# A helical minibinder against an ArsR-family regulator

The binder covers a largely helical surface on a bacterial DNA-binding transcriptional regulator of the ArsR family. Helices near the start of the target chain combine with a long helical stretch near its end, presenting aromatic and aliphatic side chains among charged and polar ones.

Target sequence: MPRSGKTASPDQVPTLLDDVFPALANPVRRRILQLLLQGPQSVNALAAHFDMARPSVSEHLKVLRDSGLVTERKVGRERHYSLCQEPLREISDWLHPYEAYWRERLRLLHDTVLEEQEADEQGR

The binder has 64 residues in three helices. Its first helix contacts both parts of this surface, its second follows the long stretch, and its third reaches the earlier part.

Starting binder sequence: MTKEQLHFIIFLALFAIAMGELSKEDSIELIEAFIELMELMEEDSDYESEEHQELAERILKIFQ

Predicted starting complex, target first:
């Protein structure tokens, strides 16, 4: 039976983007990517930022590598991980036509949340 | 940071907001920094400037 449930979404993307989206659903993996924006890092250097065992950090890095978001390079006895440039370029190209949309949506959310916060503070 | 890296930071922030992972205060601060960075990137293509870097660092500090 062919799959039929995705024709309603214009954002159905290639296999790489389908893999990227699930990889980003985990906050630990997003923080790893944030740290790698500063440059290549070893597993030990990345693990120092988390309250988890080094093998658990390595498992997150495997997911990121398999999704195409990071690449590994052996430097001496260690593996160093870096952001892959092509997925960053693809995300940048995808984001650009939606920048005005996201700015407008976030402005509306910001105003709503701010109004709720001000009411709470004054109600004290 | 390159243009692509700044867009990636914005994308990670959007993902965190969409997943409902942030407090109300952190969401407000993140949205403000996000909008300022997007506006700066439209106006100034010197993405390695101190102003771009400071906004990116604000986003990264909020984003967990």
């Amino acid at each position: 039976m062919p799959r039929s449930g995705k024709t309603a979404s214009p954002d159905q993307v290639p296999t790489l983007l389908d893999d990227v989206f699930p990889a980003l659903a985990n906050p630990v993996r997003r923080r790893i990517l944030q740290l790698l924006l500063q440059g290549p890092q070893s597993v030990n250097a990345l693990a120092a930022h988390f309250d988890m065992a080094r093998p658990s950090v390595s498992e997150h890095l495997k997911v990121l590598r398999d999704s195409g978001l990071v690449t590994e390079r052996k430097v001496g006895r260690e593996r160093h991980y870096s952001l892959c440039q092509e997925p960053l370029r693809e995300i940048s190209d995808w984001l650009h036509p939606y920048e005005a949309y996201w700015r407008e949506r976030l402005r509306l959310l910001h105003d709503t949340v701010l109004e709720e916060q001000e009411a709470d503070e004054q109600g004290r | 940071m390159t243009k692509e890296q700044l867009h990636f930071i914005i994308f990670l922030a959007l993902f965190a907001i969409a997943m409902g992972e942030l407090s109300k205060e952190d969401s407000i601060e993140l949205i403000e920094a996000f909008i300022e960075l997007m506006e700066l990137m439209e106006e100034d293509s010197d993405y390695e400037s101190e102003e771009h870097q400071e906004l990116a660092e604000r986003i990264l500090k909020i984003f967990q």

All structures and effects on binding described here are computed, and however reasonable they look, none has been measured. Each candidate makes one replacement in the parent sequence, meaning the best design so far, and is compared with it.

## Candidate 1: Ile31Thr

Ile31Thr, in the binder's second helix, is predicted to leave the stability of the complex about the same. Isoleucine rests against target Leu106, Leu109 and His110, while the smaller, more polar threonine gives up Leu109. That contact appears dispensable, and the parent sequence stays as it is.

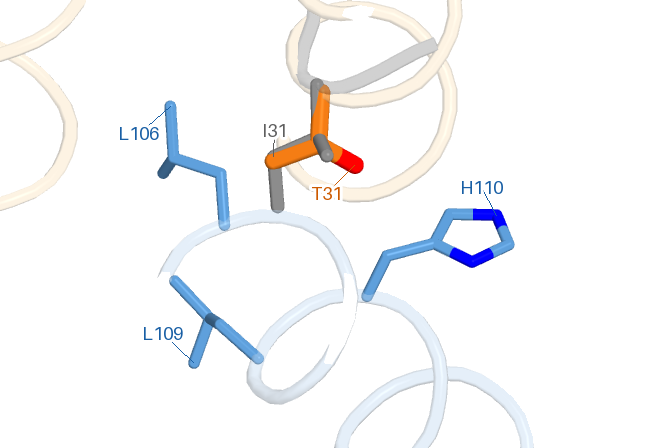
Ile31Thr, with the old side chain in gray, the new one in orange, and target Leu106, Leu109 and His110 in blue. Each close-up shows one of several predicted models, with close polar atoms joined by dashes; only those that persist from model to model count as bonds in the text.

## Candidate 2: Phe63Ile

In the third helix, Phe63Ile is predicted to stabilize the complex. Phenylalanine lies against target Arg30 and Gln34, whereas isoleucine meets only Gln34. A compact side chain may fit this polar spot more easily, though the contacts alone do not explain the gain. Ile63 enters the parent sequence.

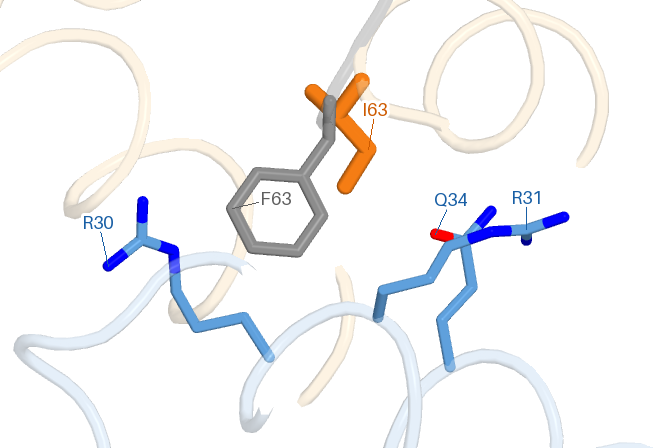
Phe63Ile beside target Arg30, Arg31 and Gln34.

## Candidate 3: Glu39Trp

Glu39Trp, in the second helix, is predicted to destabilize the complex. Both side chains lean on target Arg103, but only glutamate forms a salt bridge with target Arg107. A neutral ring probably cannot make up for the lost charge pairing, and Glu39 stays.

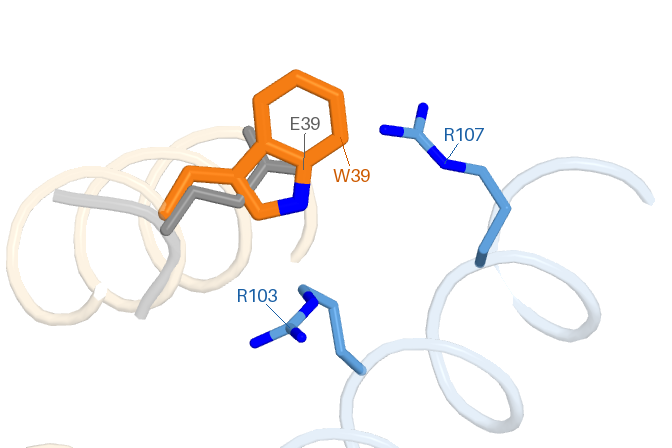
Glu39Trp with target Arg103 and Arg107.

## Candidate 4: Ile28Leu

Predicted stability hardly moves with Ile28Leu, also in the second helix. Either isomer contacts target Val113 and Leu114, and leucine trades target Gln117 for His110. Preserving the hydrophobic contact seems to be enough, and the replacement is not carried forward.

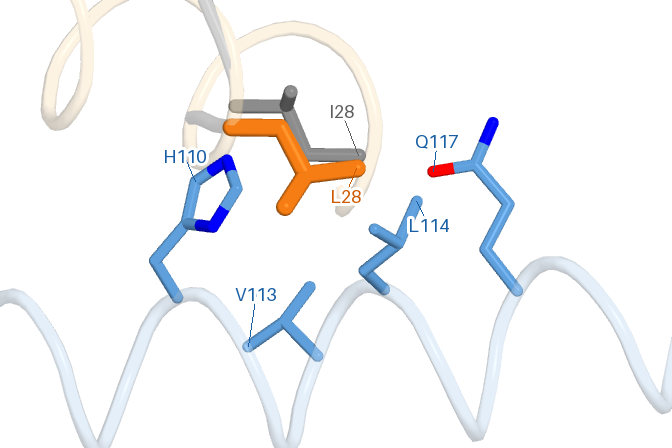
Ile28Leu among target His110, Val113, Leu114 and Gln117.

## Candidate 5: Ile31Val

Ile31Val is predicted neither to stabilize nor to destabilize the complex appreciably. Like the similarly shaped threonine, valine keeps target Leu106 and His110 and loses Leu109. This position seems indifferent to a methyl in place of a hydroxyl. Ile31 remains.

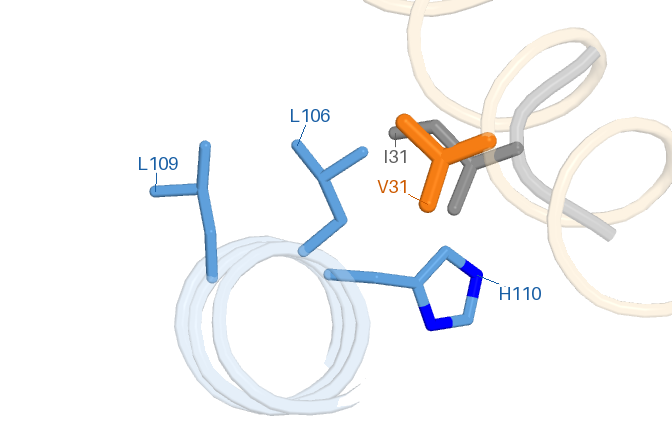
Ile31Val facing target Leu106, Leu109 and His110.

## Candidate 6: Phe15Ser

Phe15Ser, in the first helix, is expected to destabilize the complex. The ring nestles among target Phe21, Leu24, Ala25 and Arg30, while serine only grazes Phe21 and Leu24. Binder Leu12 picks up target Leu24, but binder Gln64 loses target Arg31. Leaving a mostly nonpolar hollow unfilled is the likely cost, and Phe15 is retained.

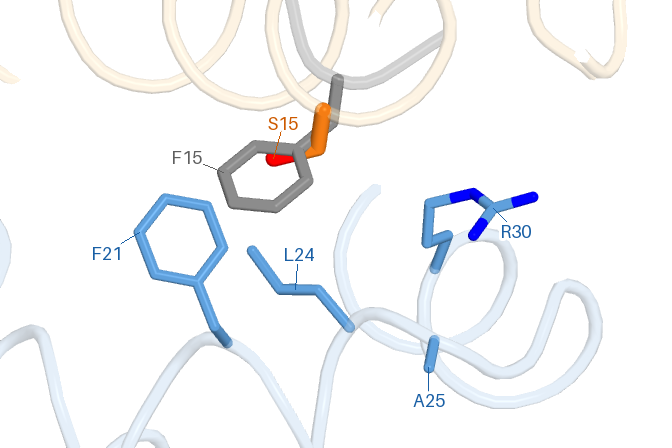
Phe15Ser with target Phe21, Leu24, Ala25 and Arg30.

## Candidate 7: Ala16Gly

One position along, Ala16Gly is predicted to destabilize the complex and is set aside. Alanine just brushes target Arg30, and glycine makes no lasting contact. With so little contact at stake, the penalty may come from glycine's flexibility, which tends to weaken helices.

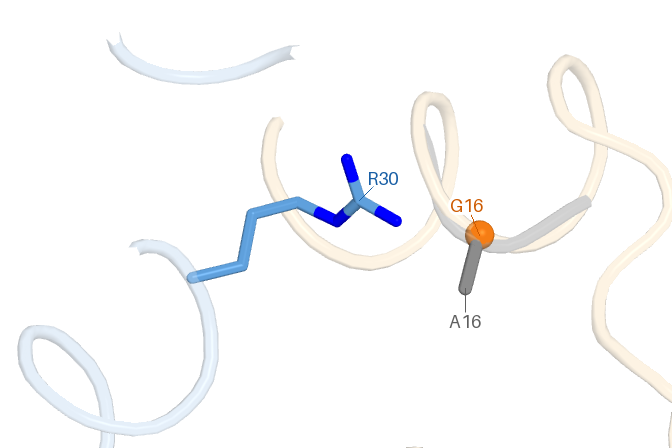
Ala16Gly near target Arg30.

## Candidate 8: Phe15Lys

The prediction for Phe15Lys is a strongly destabilized complex. No reliable bound arrangement emerges, so lysine's contacts cannot be described. Plausibly, a charged group is poorly suited to the space the ring fills beside target Phe21, Leu24 and Ala25, especially with the positive Arg30 nearby. The parent sequence keeps phenylalanine.

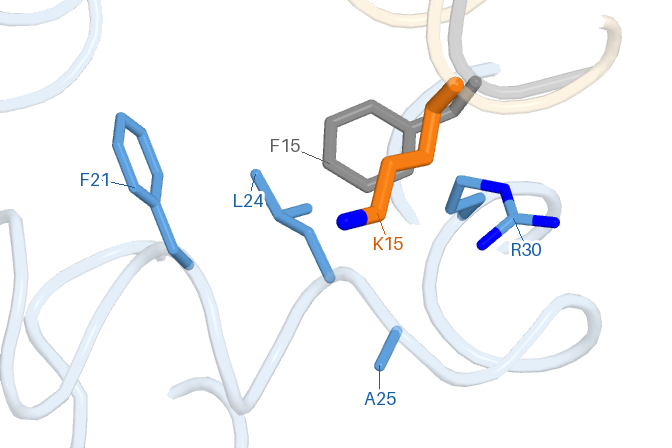
The site of Phe15Lys, with target Phe21, Leu24, Ala25 and Arg30.

## Candidate 9: Leu60Phe

Leu60Phe, in the third helix, is predicted to destabilize the complex. Leucine contacts target Gln34, and phenylalanine also reaches Leu37. Elsewhere, however, binder Ile35 loses target Arg107 and binder Gln64 loses target Arg31. The larger ring may shift how the binder sits, outweighing the local gain. Leu60 stays.

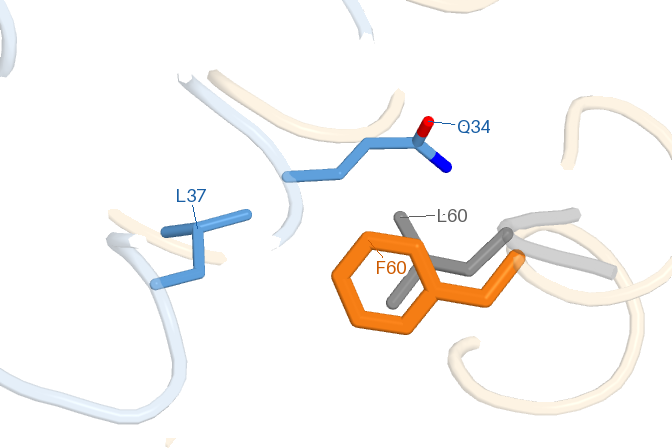
Leu60Phe against target Gln34 and Leu37.

## Candidate 10: Leu12Gln

With Leu12Gln in the first helix, the modelled complex is destabilized. Leucine lies along target Arg30, whereas glutamine instead hydrogen-bonds to target Gln34. An amide must shed water to form such a bond, so the exchange may not repay the lost packing. Leu12 is kept.

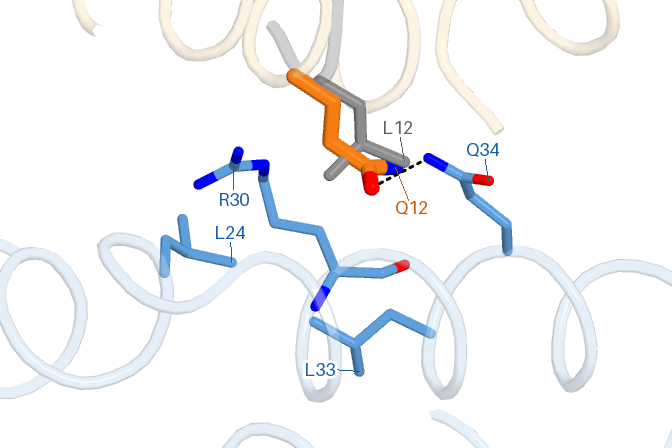
Leu12Gln amid target Leu24, Arg30, Leu33 and Gln34.

## Candidate 11: Phe11Asn

Phe11Asn, also in the first helix, is predicted to destabilize the complex severely and is dropped. Phenylalanine contacts a hydrophobic cluster formed by target Phe21, Leu24, Ile91 and Trp94. With asparagine, the binder cannot be placed with confidence. A small polar amide is presumably a poor partner for these side chains.

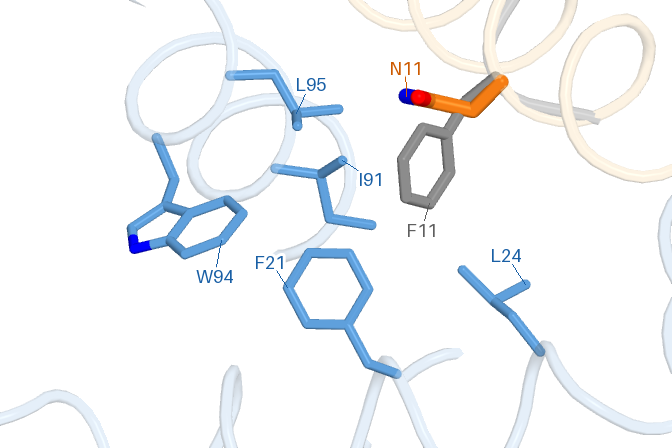
The site of Phe11Asn, with target Phe21, Leu24, Ile91, Trp94 and Leu95.

## Candidate 12: Gln64Leu

At the binder's last residue, Gln64Leu is computed to destabilize the complex. Glutamine rests on target Arg31, while leucine makes only glancing contact with Arg31 and Gln34. These polar neighbors may suit an amide better than a hydrocarbon, and Gln64 remains.

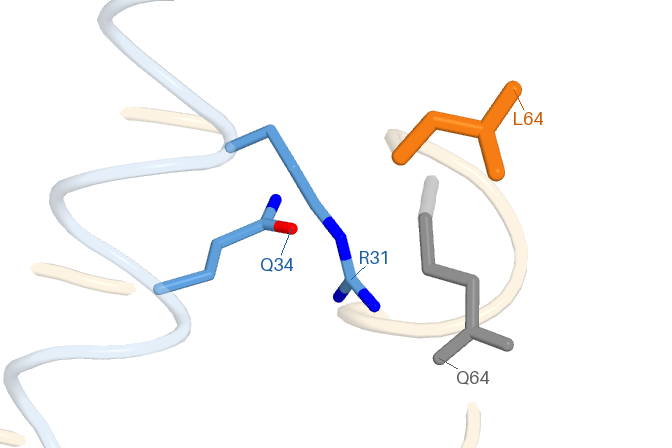
Gln64Leu beside target Arg31 and Gln34.

## Candidate 13: Ile31Lys

Ile31Lys is predicted to destabilize the complex and is not adopted. Lysine holds on to target Leu106 but loses Leu109 and His110, and the salt bridge from binder Lys24 to target Asp120 disappears. Since threonine and valine are tolerated, the trouble probably lies in the charge or the lost His110 contact.

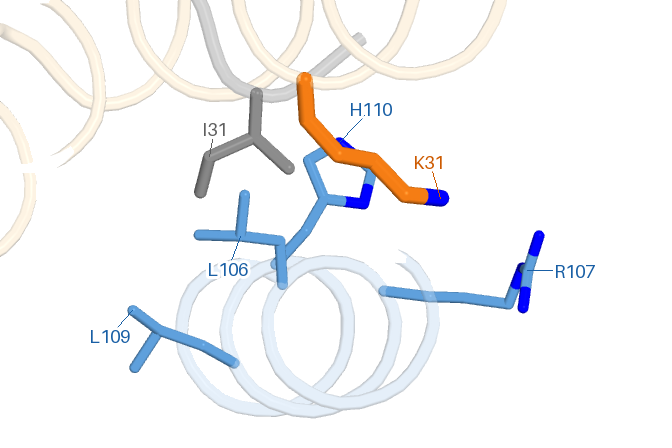
Ile31Lys with target Leu106, Arg107, Leu109 and His110.

## Candidate 14: Phe11Ile

Phe11Ile is predicted to stabilize the complex greatly. Isoleucine keeps the ring's contacts with target Ile91 and Trp94, gives up Phe21 and Leu24, and adds Leu95. Together with the asparagine result, this suggests that the position needs a hydrophobic side chain and that a compact, branched one fits better than a flat ring. Ile11 joins Ile63 in the parent sequence.

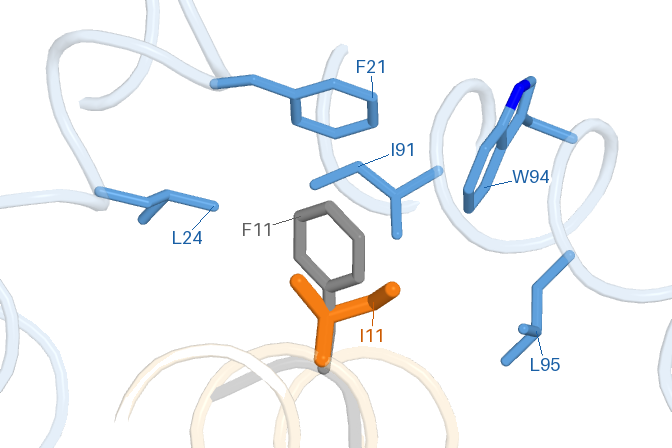
Phe11Ile among target Phe21, Leu24, Ile91, Trp94 and Leu95.

## Candidate 15: Ile35Gly

A destabilized complex is predicted for Ile35Gly in the second helix. Isoleucine lies against target Arg103 and Arg107, and glycine has no side chain to do so. The loss spreads: binder Ile31 leaves target Leu106, binder Glu32 stops packing against target His110, and binder Glu39 loses its salt bridge to Arg107. Ile35 appears to help seat this helix and is retained.

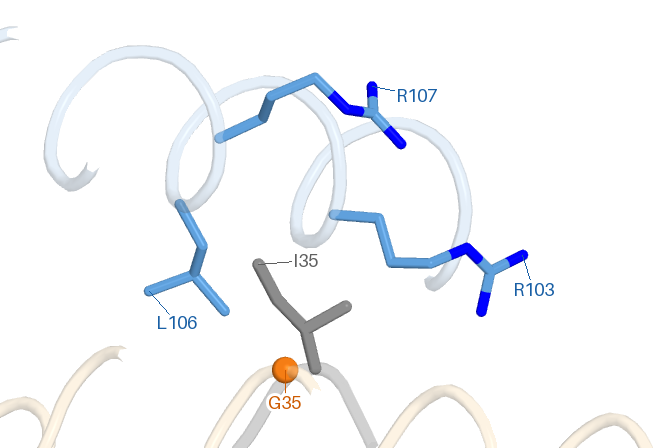
Ile35Gly opposite target Arg103, Leu106 and Arg107.

## Candidate 16: Phe15Ala

Phe15Ala is predicted to destabilize the complex sharply. Where the ring engages target Phe21, Leu24, Ala25 and Arg30, alanine scarcely reaches Leu24 and Arg30. Binder Ile11 gains contact with Phe21, apparently without compensating. Being nonpolar seems insufficient here unless the side chain also has bulk. Phe15 stays.

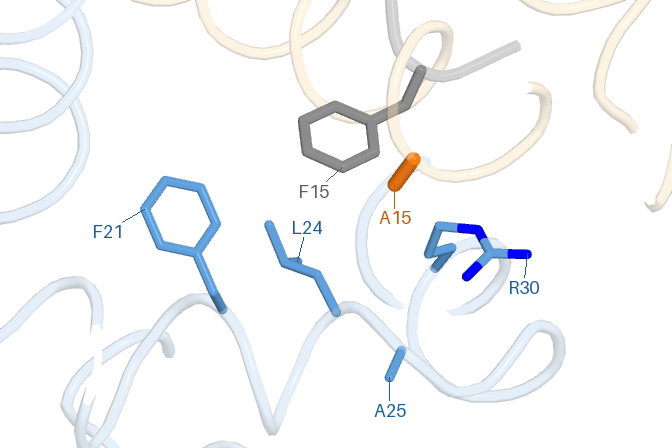
Phe15Ala with target Phe21, Leu24, Ala25 and Arg30.

## Candidate 17: Phe34Ile

In the second helix, Phe34Ile is predicted to stabilize the complex by a large margin. Both side chains contact target Leu106, so the contacts do not account for the difference. Isoleucine might fit better between the binder's helices and the target, but that is conjecture. Ile34 is carried into the parent sequence.

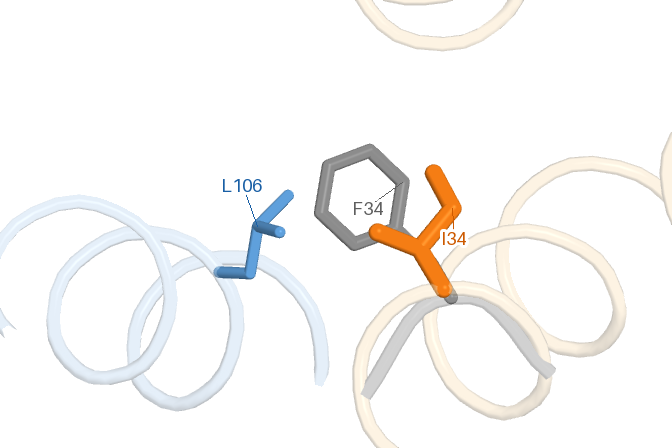
Phe34Ile next to target Leu106.

## Candidate 18: Lys3Tyr

Lys3Tyr, early in the first helix, leaves predicted stability essentially unchanged. Lysine only skims target Ser92 and His96. Tyrosine hydrogen-bonds to His96, which also gains contact with binder His7. Such additions at the rim may be worth little because water competes for them, and Lys3 is kept.

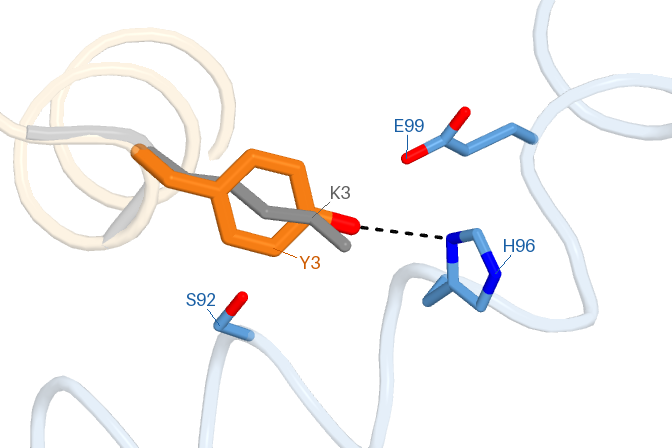
Lys3Tyr near target Ser92, His96 and Glu99.

## Candidate 19: Ile31Phe

With Ile31Phe, the complex is predicted to be about as stable as with the parent sequence. The ring preserves isoleucine's contacts with target Leu106, Leu109 and His110 and adds Val113. The position seems to accept uncharged side chains of varied size without rewarding extra reach. Ile31 stays.

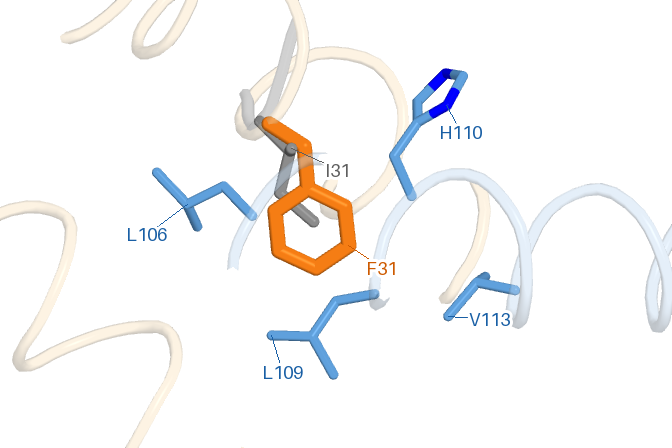
Ile31Phe along target Leu106, Leu109, His110 and Val113.

## The design with Phe11Ile, Phe34Ile and Phe63Ile

Candidate 17 ranks best overall. It carries Phe11Ile, Phe34Ile and Phe63Ile, which together are predicted to stabilize the complex greatly relative to the starting design, and its interface is modelled with confidence.

Final binder sequence: MTKEQLHFIIILALFAIAMGELSKEDSIELIEAIIELMELMEEDSDYESEEHQELAERILKIIQ

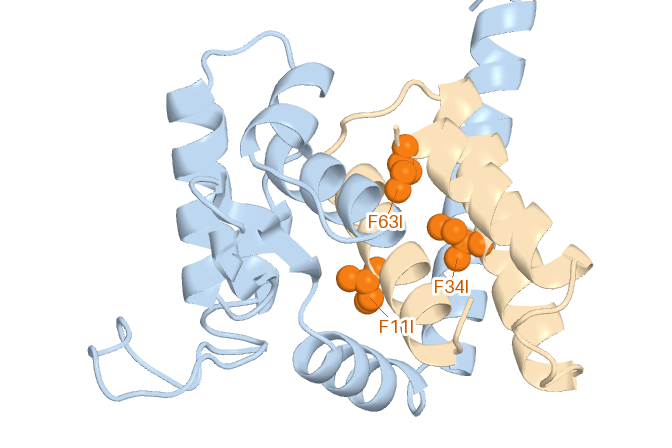
The whole final complex, with the target in pale blue, the binder in pale orange, and the side chains changed by Phe11Ile, Phe34Ile and Phe63Ile as orange spheres.

## What this target wants from a binder

The predictions favor a hydrophobic face on the binder's first helix, with side chain shape matched to each site. Position 11 does best with isoleucine against target Ile91, Trp94 and Leu95, while position 15 favors the bulk of phenylalanine against target Phe21, Leu24, Ala25 and Arg30. Leucine is preferred at 12 and alanine at 16. Binder His7 and Phe8 also contact the target, but no candidate tests them.

On the second helix, the predictions favor isoleucine at 34 and 35, beside target Leu106, and glutamate at 39 to pair with target Arg107. Binder position 28 accepts isoleucine or leucine, and position 31 accepts every uncharged side chain tried. Near target Arg31 and Gln34, the preferred binder residues are Leu60, Ile63 and the polar Gln64.

In the binder, the predictions argue against polar amides at 11 and 12, small side chains at 15, lysine at 15 or 31, and glycine at 16 or 35. They also discourage treating aromatic bulk as a general remedy: a ring is favored at 15, but smaller side chains do better at 11, 34, 39, 60 and 63.